Designing a minibinder against a bacterial HEPN domain protein

The target is a bacterial protein containing a HEPN domain, and the binder is a helical minibinder of 66 residues. All structures here are modelled rather than measured, so every effect on binding is a prediction.

Target sequence: MNLDANLRTYLDGRKPDARYASFDYCFNYFQSFRDGNISTLCSPANVQLSCLQLGFYLASWGMLRGSAELLQKSAMHLIPVIEVIARTDASLWELDAHCYTETNIHRLLDVASHLRQANSGMSDILVTKIMLGVFGNVPAFDTNFKRGCQVATFGPKALRKIGAFYQDHSAIIDAFRVPTLDFVNGVPTQRKYTRAKVIDMAFFIEGMA

Starting binder sequence: GDDDDDDEEFFRQLMQVLRQFARNGLDPNVIQRLQQLAQQAADDDDDDDDVMMALMFVIQYIFTRQ

The site combines helices and loops. The target's Leu49, Leu52 and Phe56 form a hydrophobic helical surface, bordered by a loop from Gly62 to Ser67 and then by Leu70 and Leu71. The binder's third helix lies along this surface, while its first helix runs past the target's Phe56 to Asp17, Phe183 and Val184. Each round applies its changes to the best design so far and is judged against it.

1. With M15I/M53L, computed binding goes up. The binder's Met15 touches the target's Asp17, Ser22, Tyr25, Phe56 and Phe183, whereas the shorter Ile15 keeps only Asp17 and Phe56. On the third helix, Leu53 retains methionine's contact with the target's Leu64 and adds Leu71. Branched, less flexible side chains may settle against these surfaces at a lower cost, although the effects of the two cannot be separated. Both are carried forward.

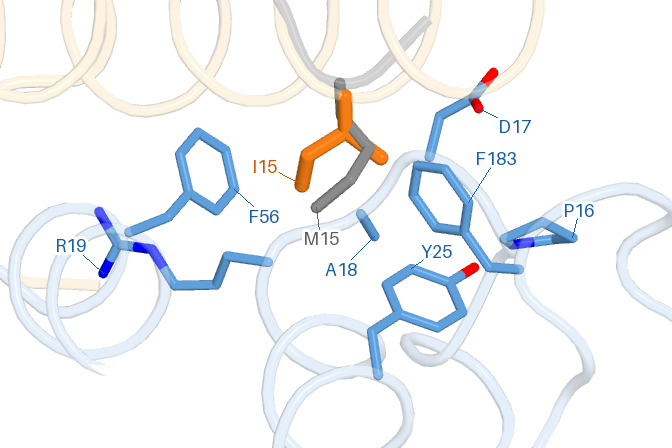
M15I near the target's Asp17, Phe56 and Phe183, with the old side chain in gray, the new one in orange and the target's residues in blue. In every panel, a dashed line is a polar contact in that particular model; the text counts only contacts that most of the models share.

2. D50N is predicted to be helpful. The binder's Asp50 lies against the target's loop, forming a salt bridge with Arg65 and hydrogen bonds to the backbone of Leu64 and Arg65. Asn50 gives up the salt bridge and bonds to the backbone of Met63 and Leu64. An amide can donate as well as accept hydrogen bonds, and it probably tolerates partial burial against the loop better than a charged carboxylate does. The change is kept.

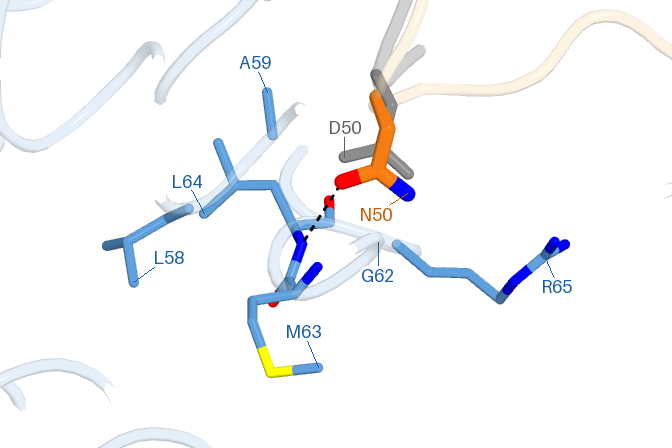
D50N beside the target's loop from Gly62 to Arg65.

3. M56R leaves computed binding about the same. The binder's Met56 only grazes the target's Ser74 and Ala75, and Arg56 brushes Gln72 and Lys73 just as lightly. The binder's Leu53 picks up a contact with the target's Gln72. One marginal contact seems to have replaced another, and the change is not adopted.

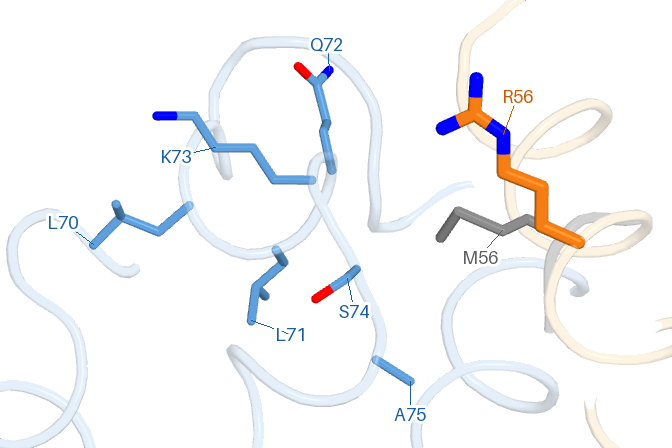
M56R and the target's stretch from Leu70 to Ala75.

4. Computed binding goes up sharply with Q60E/T64L. The binder's Glu60 rests on the target's Leu52, as the glutamine did. At binder position 64, threonine scarcely reaches the target's Gln48, but leucine packs against both Gln48 and Leu49. The binder's Tyr61 meanwhile loses contact with the target's Leu52. A larger nonpolar side chain covering the end of the hydrophobic surface is a plausible explanation, though a contribution from the glutamate cannot be excluded. This becomes the best design so far.

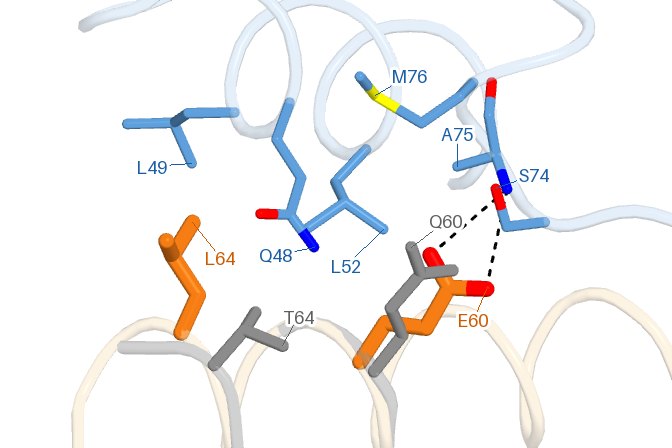
Q60E/T64L near the target's Gln48, Leu49 and Leu52.

5. Q16R is predicted to be harmless but brings no gain. The binder's Gln16 hydrogen-bonds to the target's Asp17, and Arg16 makes a salt bridge with it instead. The two interactions may be worth about the same, since a charged pair must give up favorable contacts with water in order to form. Gln16 stays in place.

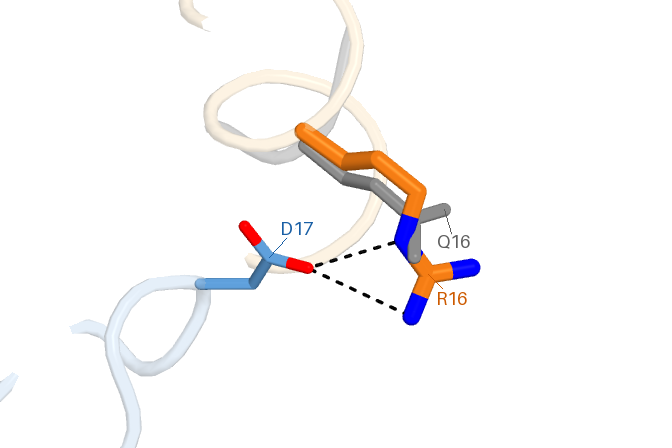
Q16R next to the target's Asp17.

6. Under Q16M/A54Y, computed binding goes down steeply. The binder's Met16 still touches the target's Asp17 but cannot keep the hydrogen bond. Where the binder's Ala54 meets only the target's Phe56, Tyr54 also presses on Ala59 and Ser60. The binder's Leu64 gains a contact with the target's Leu52, but its Asp49 and Asn50 lose backbone hydrogen bonds to the target's Gly66, Ser67 and Met63. This suggests that the bulky ring pushes the helix away from the loop, although the methionine may share the blame. Both changes are discarded.

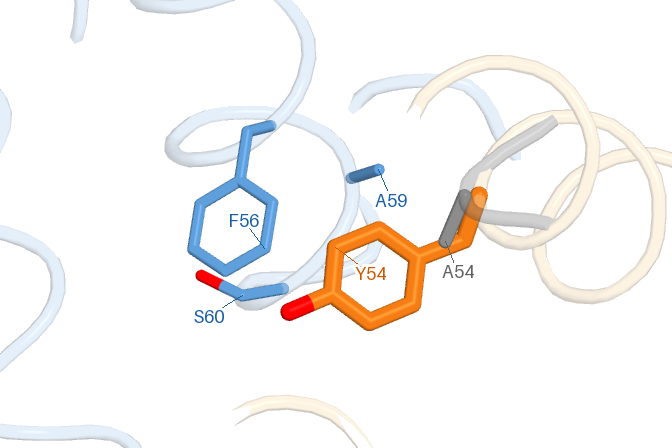
A54Y with the target's Phe56, Ala59 and Ser60.

7. F11I/L18A/M56R is predicted to be helpful. The binder's Phe11 covers the target's Phe56, Ala59 and Ser60, while Ile11 meets only Ser60. Shortening the binder's Leu18 to alanine removes its contact with the target's Phe56 and most of that with Phe183. The binder's Arg56, replacing a methionine that rests on the target's Ser74, now packs on Leu71 and hydrogen-bonds to the backbone of Leu70, Leu71 and Lys73. The binder's Asp49 also reaches the target's Leu71, and its Asn50 shifts a backbone bond from Met63 to Ala59 and stops packing on the target's Leu64. Since M56R alone makes no difference in round 3, the smaller side chains may let the binder seat itself differently. All three changes go forward.

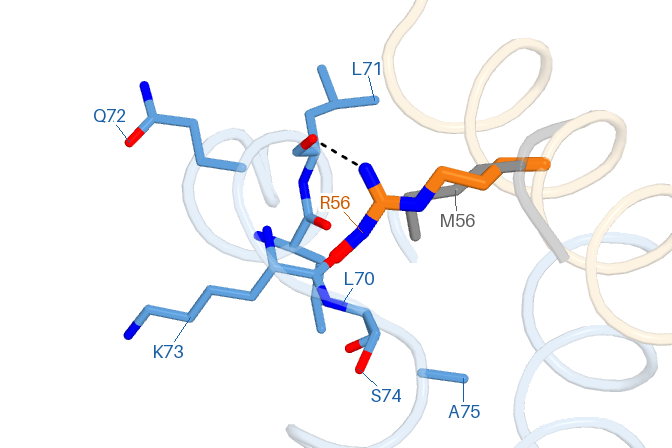
M56R alongside the target's Leu70, Leu71 and Lys73.

8. R19V/N50V/L53V is predicted to be very harmful, and the model no longer places the binder reliably. In the best design so far, the binder's Arg19 forms a salt bridge with the target's Asp17, packs on Pro16 and Phe183, and hydrogen-bonds to the backbone of Phe183 and Val184. The binder's Asn50 bonds to the target's loop, and its Leu53 lies on the target's Leu64, Leu70 and Leu71. Valine is short and has no polar side-chain group, so the changes probably weaken both helices' hold at once. None is retained.

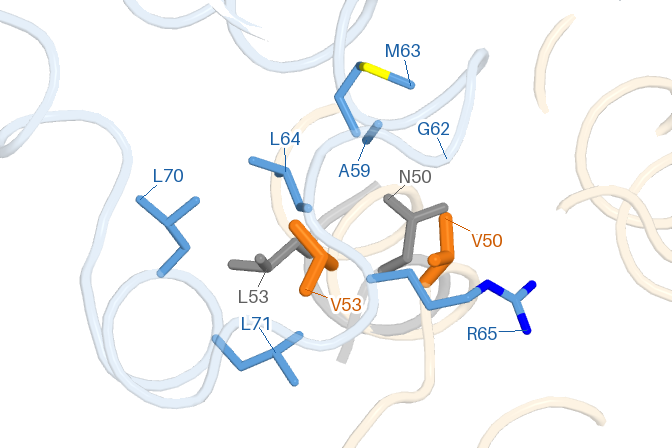
N50V/L53V near the target's Gly62 to Arg65, Leu70 and Leu71.

9. Computed binding is essentially unchanged by D45P. This binder position lies in a loop and makes no lasting contact with the target as either aspartate or proline. The nearby binder residue Asp48 gains some packing on the target's Arg65, with no evident benefit, and the proline is not taken up.

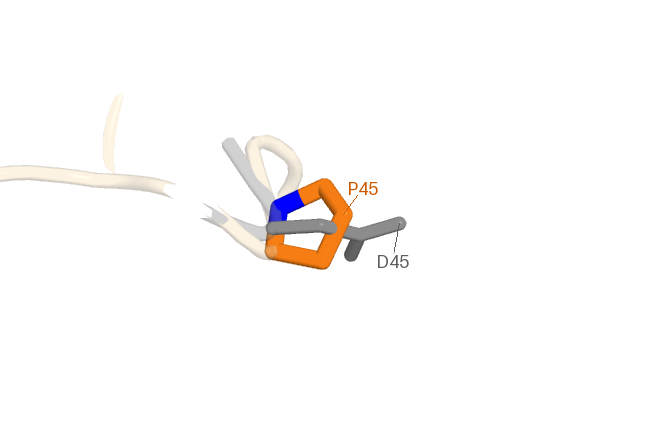
D45P, with no target residue close enough to be drawn.

10. R19K/A22T/N50L/L64E sends computed binding far down, leaving no dependable model of the complex. At binder position 19, lysine keeps the charge but lacks the flat guanidinium group with which arginine can bond to several partners. Threonine adds bulk where the binder's Ala22 meets the target's Phe183, and leucine cannot make the side-chain hydrogen bonds of the binder's Asn50. Glutamate puts a charge where the binder's Leu64 covers the target's Gln48 and Leu49. Any of these could be responsible, and all are dropped.

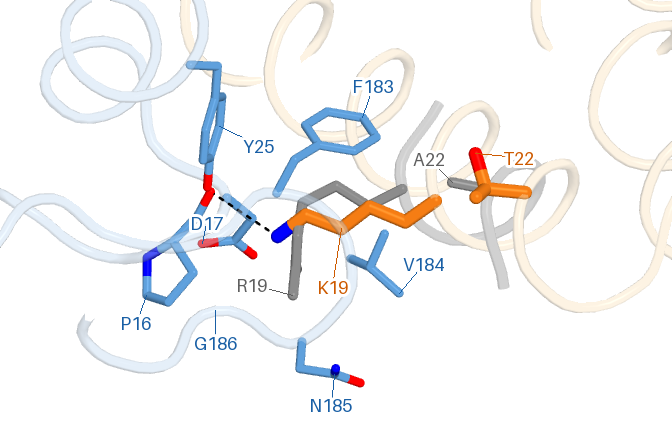
R19K/A22T near the target's Asp17, Phe183 and Val184.

11. The pair R19Y/R23Q is predicted to be strongly harmful, and the binder's position is again uncertain. Both binder arginines hydrogen-bond to the backbone of the target's Val184, with Arg23 also packing on that residue. Tyrosine cannot reproduce the salt bridge to the target's Asp17, and glutamine has a shorter reach than arginine. Every variant that replaces the binder's Arg19 fares this badly, which points to it as an anchor, though it is never changed alone. Both arginines remain.

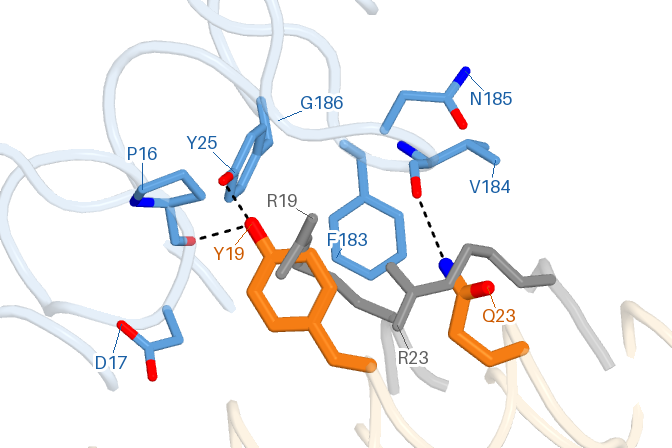
R19Y/R23Q facing the target's Asp17 and the loop from Phe183 to Gly186.

12. With D49A/R56K, computed binding holds level. The binder's Ala49 loses the aspartate's hydrogen bonds to the backbone of the target's Gly66 and Ser67, and packs on Ala68 and Leu71. Its Lys56 keeps the arginine's backbone bonds to the target's Leu70, Leu71 and Lys73, though not the packing on Leu71. The binder's Asn50 regains contact with the target's Leu64, and its Glu60 bonds to the backbone of the target's Ala75. Gains and losses may cancel, and the best design so far stands.

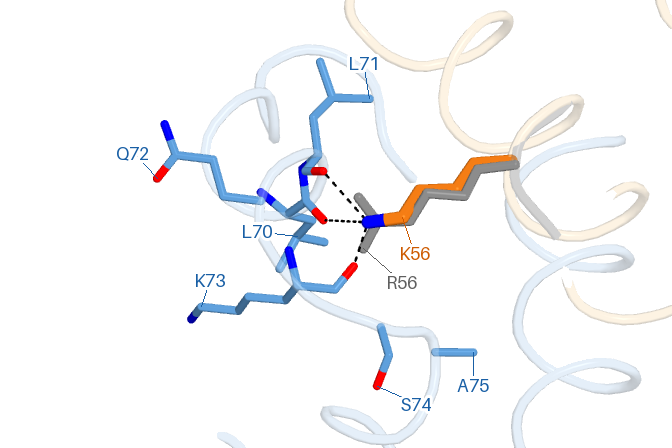
R56K beside the target's Leu70, Leu71 and Lys73.

13. D2Q/R56D is predicted to be neutral. The backbone hydrogen bond from the binder's Asp2 to the target's Arg19 disappears. So do all the steady contacts of binder position 56, while the binder's Glu60 gains a hydrogen bond to the target's Gln48. That even a charge reversal is tolerated suggests that the arginine's bonds contribute little, however favorable they look. Neither change is kept.

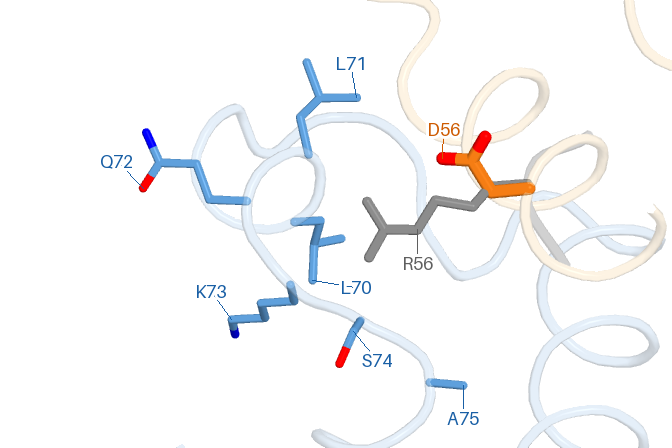
R56D and the target's residues from Leu70 to Ala75.

14. G1Y/D7Q likewise has no clear effect on computed binding. The binder's Gly1 makes a backbone hydrogen bond to the target's Asp142, whereas Tyr1 finds no steady partner. The binder's Gln7 is left with a glancing contact in place of the salt bridge to the target's Arg65. Its Asn50 moves a backbone bond from the target's Ala59 to Met63 and packs on the target's Leu64. The lost interactions are probably too exposed or mobile to matter much, and these changes are set aside.

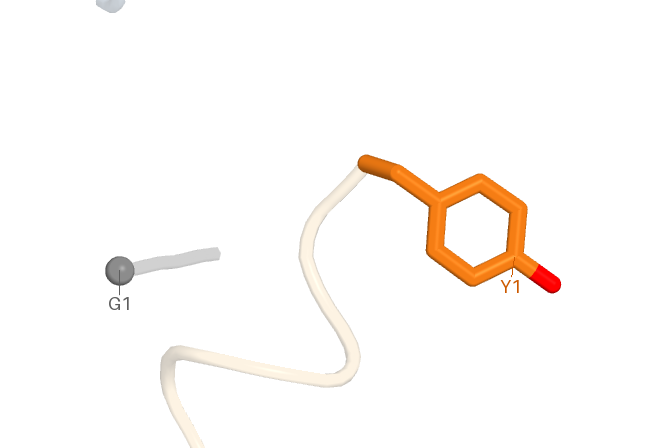
G1Y, with the old binder laid onto the new pose and no target residue close enough to be drawn.

15. Computed binding goes up with D3V/Q16R/N24V/D47A. The binder's Val3 packs on the target's Arg19, where the aspartate has no steady contact, and the binder's Asp2 and Glu8 form salt bridges with that same arginine. The binder's Arg16 touches the target's Asp17 without the glutamine's hydrogen bond, and binder positions 24 and 47 stay clear of the target. The binder's Asp7 and Asp49 lose their bonds to the target's Arg65 and Ser67 respectively, and its Asn50 bonds to Met63 rather than Ala59. As Q16R alone is neutral in round 5, the new contacts around the target's Arg19 are a reasonable but unproven explanation. All four changes are kept.

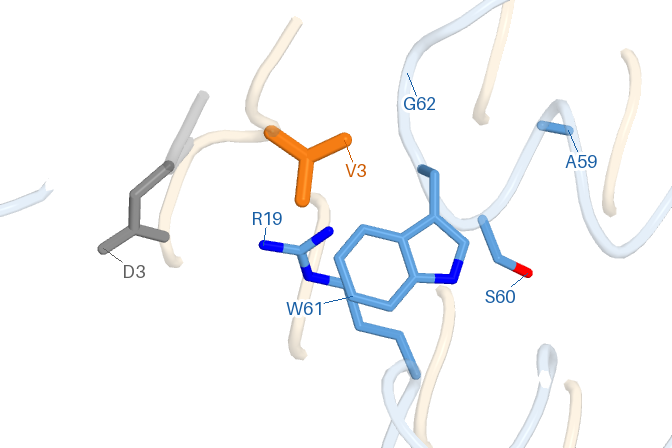
D3V near the target's Arg19, Ser60 and Trp61.

The design from round 15 is the best overall. Its computed binding is far stronger than that of the starting design, and its interface is modelled with confidence.

Final binder sequence: GDVDDDDEEFIRQLIRVARQFARVGLDPNVIQRLQQLAQQAADDDDADDNVMLALRFVIEYIFLRQ

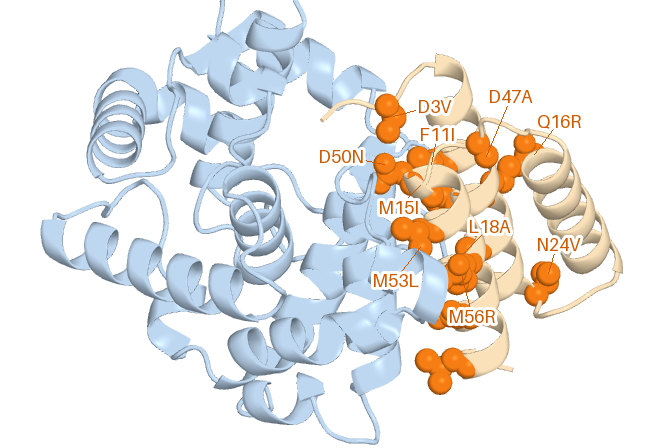
The final complex, with the target in pale blue, the binder in pale orange and the side chains that differ from the start as orange spheres.

For this target, the predictions favor a nonpolar core held between polar contacts to loop backbones. The binder's Leu14, Ile15, Ala54, Phe57 and Val58 surround the target's Phe56, although several of them are never varied. Leucine at binder position 53 suits the target's Leu64 and Leu71, and leucine at binder position 64, introduced together with Glu60, suits the target's Gln48 and Leu49. Binder position 50 favors a neutral amide over aspartate, the only gain traced to a single change. Arginines at binder positions 19 and 23 appear to secure the target's Asp17 and the backbone around Val184. Smaller side chains at binder positions 11 and 18, and acidic or nonpolar neighbors for the target's Arg19, also accompany predicted gains.

Binder position 56 accepts either charge, and a salt bridge from position 7 or 16 appears to offer little. The changes to avoid, all inferred from combinations, are replacing the binder's Arg19, crowding position 54 with a large ring, making position 50 hydrophobic and placing a charge at position 64.